Designing a minibinder against thymidylate kinase

Target, thymidylate kinase: MIIVEGPDGAGKTTLIKSIQELTGFGIAPRVVSKETKALFDLKVWVEDNLDLGPHDAIYDRYRLISEFIYGPILRTTQQPGFTDIDWVLHNTKKLYKRLDPIVIYCLPPLEVIKGNLENDPDNTQVVNHIEQIYTAYLNKVAMDALLRPTRTIIHDYTDTYPGETEGFVLGLLADRKAERNTQ

Starting binder: RTRNQERLIEVIFEAFNDFAEKYFGKDLDDDEFEEDLYDLFGGDDNEDFLEDLIELLRSFADDDFDFDDFDDDDFNDDMSREFFEFLLRKFF

Predicted structure:
């Protein structure tokens, strides 16, 4: 399971395509509903969707991660579930223990993201809150690095060498295959 | 140490430095930082967590820190809950 996270304008699409070509994994389908968009009851989504997706797949964001970031910033008046910290932490650790995802955070410098978003004016709310979203992603990375340093990757496309992140992912996948073969 | 590990350490240190600046007006290298954390999170259930957290933060300032030596015993469930709550309070 490979999760690619990050704000718009952070280079996620290019990285996902590159990892897909090298791994042969499919892109997991995104489940989007009007209730899910207007929501959010993250508890209902986790109850219905955790453990149901494909394991050998690439996820373009994962709702237990991304709604925890975007929800409080963009959906605060309709989303009381975001205040249940113990539940979110419990289910985050449950996701990590059960699925052992490789999580990649696409986080070039904030000014690079701002420059990219100026050339794509389609999402005004995201643009108006991009600093808060970016800070939320940095805080999520700090948490994940303390919980799972060997499964947490920062991809800054302005600083990483060509293929550096992909090579890291392929190495982790190879280590997992080797561990299964010896058990 | 890998380049990814260096990026992770930088992000961790910045997150905890923001915490220290917000609640104490100090950075992590201040000698009084430990006492201010104990004052903020003081209580019977929090004292061991705060000591472990402060020790962990100081280890990240060490150039010899290696993530291969870091495991689940260094960052337990209680520390992760308190750190999570700190990070989440920035959004509420």
């Amino acid at each position: 399971m490979i999760i690619v996270e990050g704000p718009d304008g952070a280079g996620k699409t290019t990285l996902i395509k590159s990892i897909q070509e090298l791994t042969g994994f499919g892109i997991a389908p995104r489940v989007v509903s009007k209730e899910t968009k207007a929501l959010f009851d993250l508890k209902v989504w986790v109850e219905d969707n955790l453990d149901l997706g494909p394991h050998d797949a690439i996820y373009d964001r994962y709702r237990l991660i991304s709604e925890f970031i975007y929800g409080p910033i963009l959906r605060t008046t309709q989303q009381p579930g975001f205040t249940d910290i113990d539940w979110v932490l419990h289910n985050t650790k449950k996701l990590y223990k059960r699925l052992d995802p490789i999580v990649i955070y696409c986080l070039p410098p904030l000014e690079v993201i701002k420059g990219n978003l100026e050339n794509d004016p389609d999402n005004t709310q995201v643009v108006n809150h991009i600093e808060q979203i970016y800070t939320a992603y940095l805080n999520k990375v700090a948490m994940d690095a303390l919980l799972r340093p060997t499964r947490t990757i920062i991809h800054d496309y302005t600083d990483t060498y060509p293929g550096e992140t992909e090579g890291f992912v392929l190495g982790l996948l190879a280590d997992r295959k080797a561990e299964r073969n010896t058990q | 140490r890998t380049r990814n590990q260096e990026r992770l350490i930088e992000v961790i240190f910045e997150a905890f430095n923001d915490f220290a600046e917000k609640y104490f007006g100090k950075d992590l290298d201040d000698d009084e930082f430990e006492e201010d954390l104990y004052d903020l999170f003081g209580g019977d259930d929090n004292e061991d967590f705060l000591e472990d957290l402060i020790e962990l933060l100081r280890s990240f300032a060490d150039d010899d820190f290696d993530f291969d030596d870091f495991d689940d015993d260094d960052f337990n469930d209680d520390m992760s809950r308190e750190f999570f709550e700190f990070l989440l309070r920035k959004f509420f």

All structures and effects on binding described here are computed predictions, not laboratory measurements.

What do the binder replacements R7E, A15Q, L56A and F91H together do to binding? They are predicted to weaken it greatly, leaving no reliable bound structure. R7, in helix 1, forms salt bridges with the target's D159 and E164, which glutamate could repel. A15 and F91 only graze target N139, and L56 has no stable contact, but the blame cannot be assigned to any single replacement.

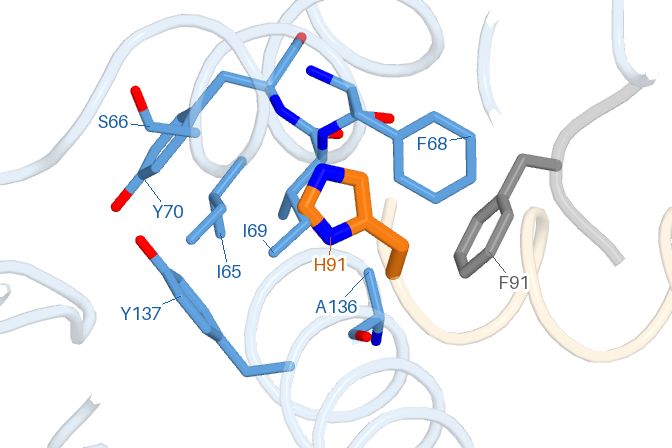
F91H, overlaid on the starting pose near target F68, I69 and A136, with the old side chain gray, the new one orange and the target's residues blue. Each close-up shows one of several predicted models, with close polar atoms joined by dashes; the description keeps to bonds found in a majority of the models.

Is the R7K variant better, worse or tied? Tied, in the prediction. Lysine keeps the positive charge and still rests against target I154, but loses the salt bridges to D159 and E164. Those bridges appear dispensable, and the starting design remains the incumbent.

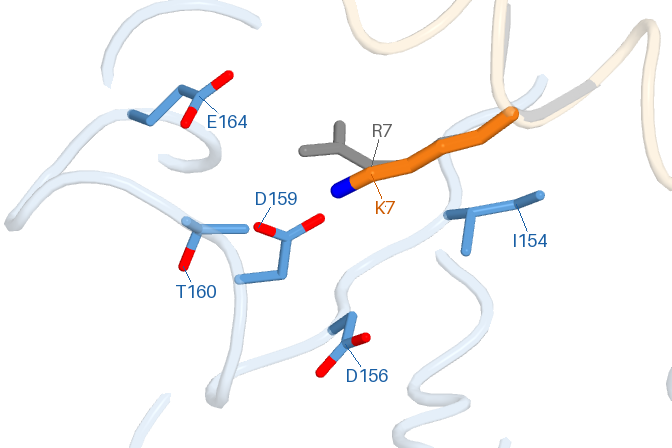
R7K beside target I154, D159 and E164.

Does I12V gain affinity? No, predicted affinity is about unchanged. I12, in helix 1, lies against target A145 and L146, whereas the shorter valine only brushes A142 and A145. This position seems to tolerate a slightly smaller nonpolar side chain, though the replacement is not kept.

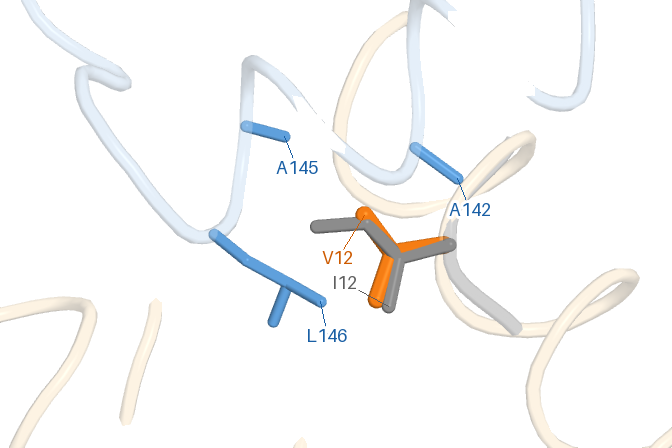
I12V beside target A142, A145 and L146.

Is binding up, down or flat after L8R, I12F, D72E and F75M? Far down, by prediction, with no dependable placement on the target. Binder L8 normally fits against target A145, P149, T152 and I154, next to I12. A charge and a bulky ring may both be hard to accommodate on this largely nonpolar patch. D72 and F75, in helix 4, have no lasting target contact, but could matter to the fold.

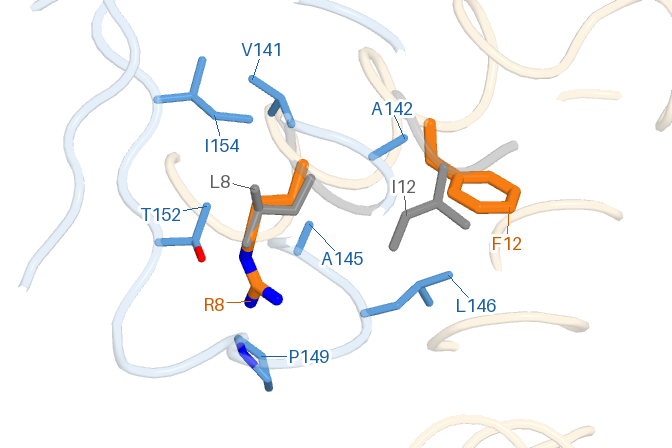
L8R and I12F near target A145, L146, P149, T152 and I154.

What is the verdict on R7I, F70Y, D72L and F83L: a help, a hindrance or neither? A large predicted hindrance, and the binding arrangement becomes uncertain. Isoleucine removes the positive charge near target D159 and E164, while leucine shrinks binder F83, which covers target L146. Binder F70 and D72 do not consistently reach the target. The individual effects cannot be separated.

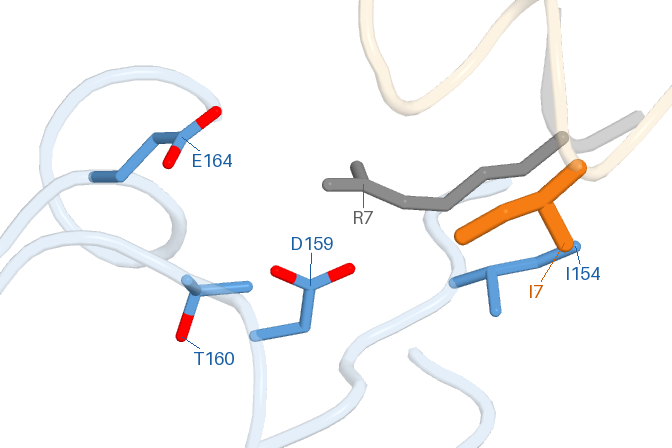
R7I near target I154, D159 and E164.

What happens to binding with R7K, L53A, D66G and F92M? It is predicted to strengthen. At the binder's C-terminus, F92 touches target P72 and T83, whereas M92 settles among F68, F82, T83 and I85. Flexible methionine may follow this hydrophobic surface better than a rigid ring does. K7 again keeps I154 without the salt bridges, A53 just reaches target L146, and G66 stays off the interface. Binder F49 also picks up target P149 as L8 lets it go.

Since R7K alone ties, the gain probably involves the other replacements, with M92 a plausible but unproven contributor. All four are carried forward in the new incumbent.

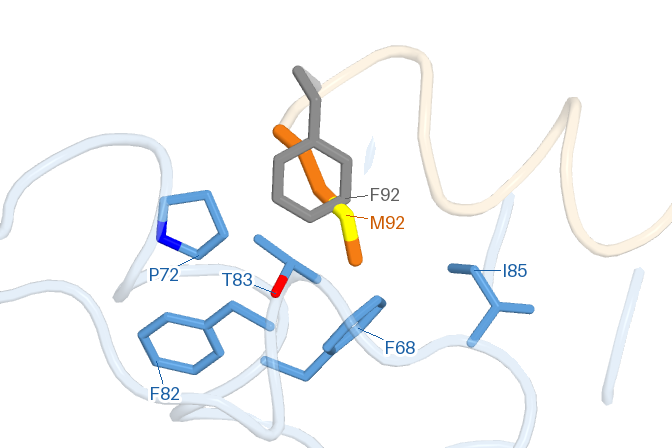
F92M among target F68, P72, F82, T83 and I85.

Does the N4W variant come out better, worse or level? Far worse in the model, with no convincing complex. N4, in helix 1, hydrogen-bonds to the backbone of target strand residues T152 and I154 and nestles against I153 and F168. Tryptophan cannot reproduce the donor and acceptor pair of that small amide, and its bulk probably crowds the strand.

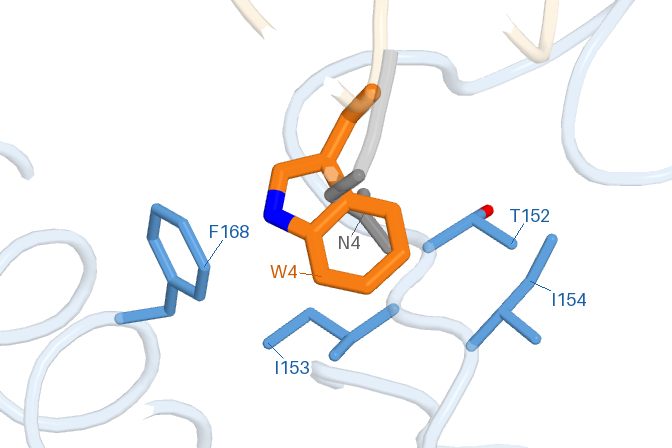
N4W beside target T152, I153, I154 and F168.

Is N46P an affinity-raising replacement? Yes, predicted affinity improves. N46, in helix 3, has no persistent target contact, but proline sits against T150 in a target loop. Its ring supplies a compact nonpolar surface and may also steady the beginning of the helix, where proline is often well tolerated. This variant becomes the incumbent.

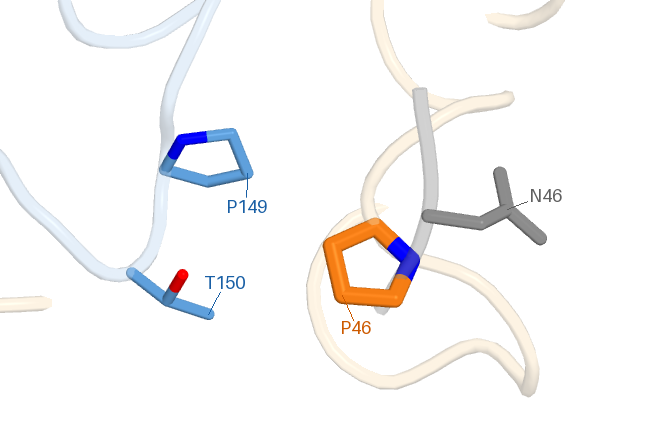
N46P beside target P149 and T150.

Does V11W send binding up, down or nowhere? Sharply down, the model predicts. V11, in helix 1, fits against target L138, V141 and A142, and tryptophan retains only L138. Binder L87 loses its backbone hydrogen bond to target N139, and M92 loses target F82. New contacts elsewhere, including a salt bridge from K7 to target D159, do not compensate. The large ring probably shifts a closely fitted interface.

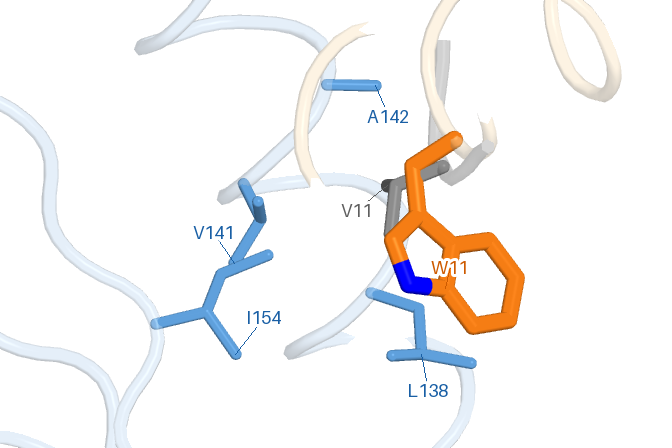
V11W near target L138, V141, A142 and I154.

Is D78E a help, a hindrance or neither? Neither, as far as the prediction goes. Both acidic side chains at this helix 4 position stay clear of the target. Binder M92 loses contact with target T83 at no evident cost, and the incumbent stays.

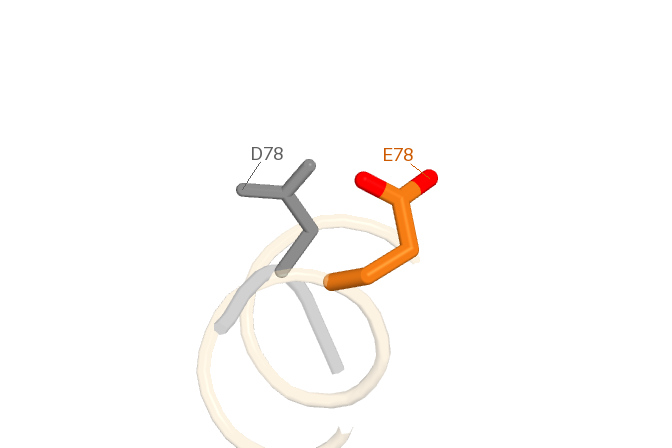
D78E, with no target residue close enough to be drawn.

What does L87Y do to binding? It weakens it in the prediction. L87, in helix 4, leans on target N139 and M143 and has a backbone hydrogen bond with N139. Tyrosine still touches N139 but gives up M143 and the hydrogen bond, while binder R3 loses its packing against target D159. A longer, rigid aromatic side chain seems to fit here less well than leucine.

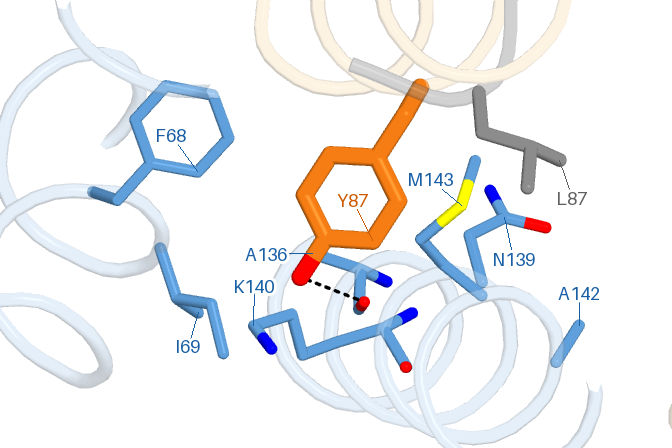
L87Y beside target N139, A142 and M143.

Better, worse or a tie for P46A, F49W, L50I and R89A? Much worse, as modelled. In helix 3, A46 touches target L147 instead of T150. F49 spans target A145, L146 and P149, but tryptophan keeps only L146, which position 50 touches with either side chain. In helix 4, A89 loses the arginine's contact with target I85. Although binder L8 regains P149, R3 and M92 also give up some packing. Poorer surface coverage is a likely cause, with no single replacement isolated.

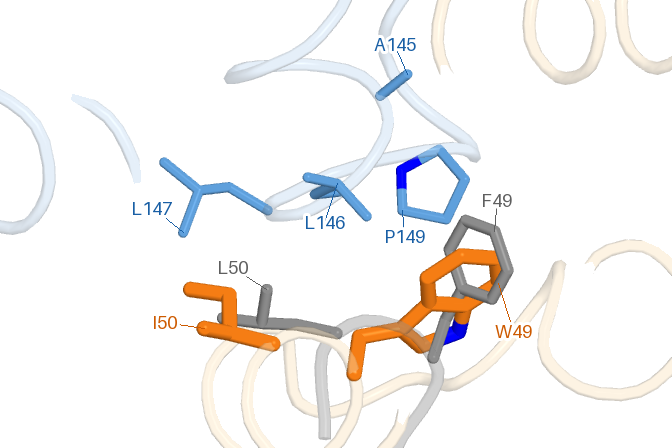
F49W and L50I near target A145, L146, L147 and P149.

Does F16E bring a gain in affinity? No, predicted affinity falls steeply. F16, in helix 1, lies on target L146, while glutamate makes no stable contact, and binder F49 slips off target A145. A charged group probably disrupts the hydrophobic cluster that helices 1 and 3 form around L146.

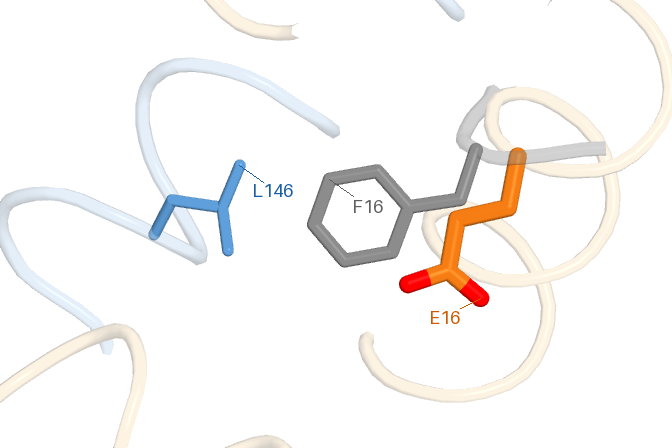
F16E beside target L146.

Up, down or flat after L8R on its own? Predicted binding is far down. Arginine keeps target A145 and T152, adds packing and a hydrogen bond to the backbone at P149, and loses I154. Binder F91 also gains target P72. The added contacts probably cannot repay the cost of putting a charge in leucine's nonpolar seat. This replacement could therefore explain much of the loss in the earlier variant that contains it.

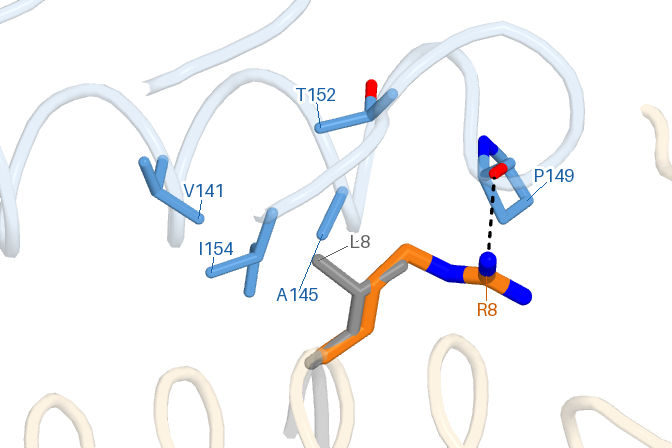
L8R among target V141, A145, P149, T152 and I154.

How should R81P be judged: help, hindrance or neither? A major hindrance to predicted binding. In the incumbent, R81 forms a salt bridge with target D86. Proline makes no lasting contact, and binder R3 no longer packs against target D159. Proline also lacks the backbone NH needed within helix 4, so the damage may reflect a distorted helix as well as the missing charge.

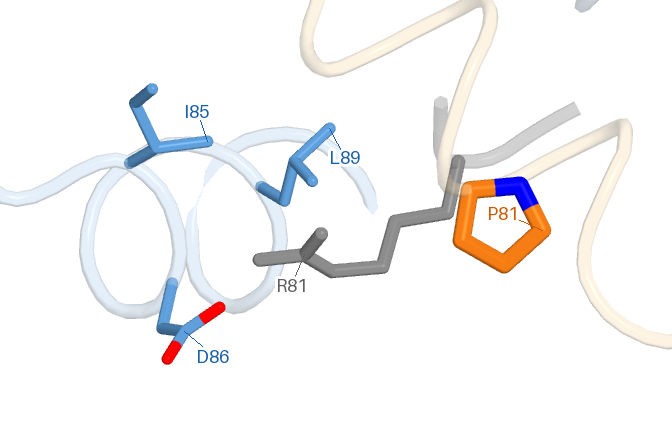
R81P near target I85, D86 and L89.

What effect do T2S, F49V, R81E and M92L have on binding? They are predicted to weaken it greatly. V49 barely reaches target L146 and P149, and E81 puts a negative charge beside target D86 in place of the salt bridge. L92 touches target P72 and T83, much as the original phenylalanine does, and abandons F68, F82 and I85. Position 2 stays off the target. Repulsion and thinner packing may both contribute, though their shares are unknown.

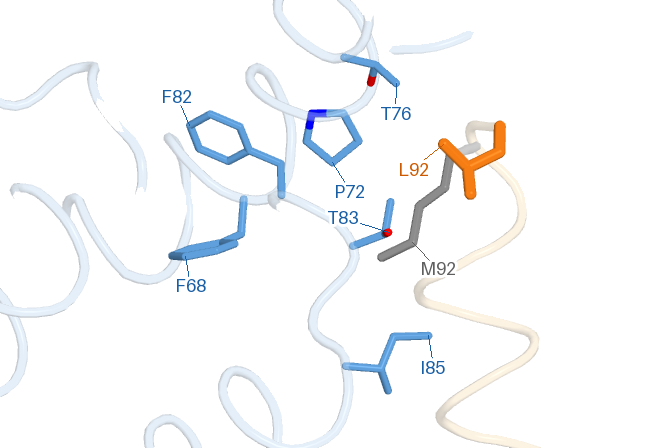
M92L among target F68, P72, F82, T83 and I85.

Which design is best overall? The incumbent carrying R7K, N46P, L53A, D66G and F92M. It is predicted to bind far better than the starting design, and its interface is modelled with confidence.

Final binder: RTRNQEKLIEVIFEAFNDFAEKYFGKDLDDDEFEEDLYDLFGGDDPEDFLEDAIELLRSFADDDFGFDDFDDDDFNDDMSREFFEFLLRKFM

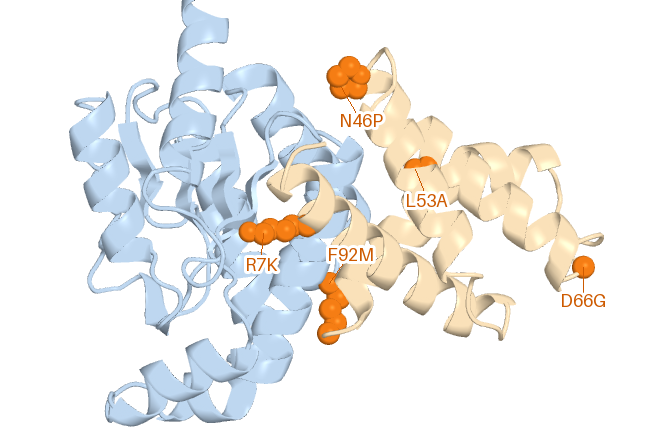
The final complex, with the target pale blue, the binder pale orange and the side chains that differ from the start as orange spheres.

What does this target want from a binder? In helix 1, the predictions favor a small amide at position 4 to pair with the backbone of target T152 and I154, leucine at 8, compact valine at 11, and isoleucine or valine at 12. Binder R3 bridges to target D159 and E164, and arginine or lysine serves at 7. Binder F16, F49, L50 and F83 form a hydrophobic cover over target L146, while proline at 46 extends the interface to T150.

Toward the C-terminus, the predictions favor arginine at 81 opposite target D86 and leucine at 87 against N139 and M143. Binder F84, L88 and F91 supply further nonpolar packing, and methionine at 92 reaches the patch around target F68 and F82, although these positions are not tested singly. The predictions argue against larger aromatic side chains at 4, 11 and 87, charges at the nonpolar positions 8 and 16, and proline at 81. Less conclusively, they also disfavor acidic side chains facing the target's acidic residues and changes in size at 49.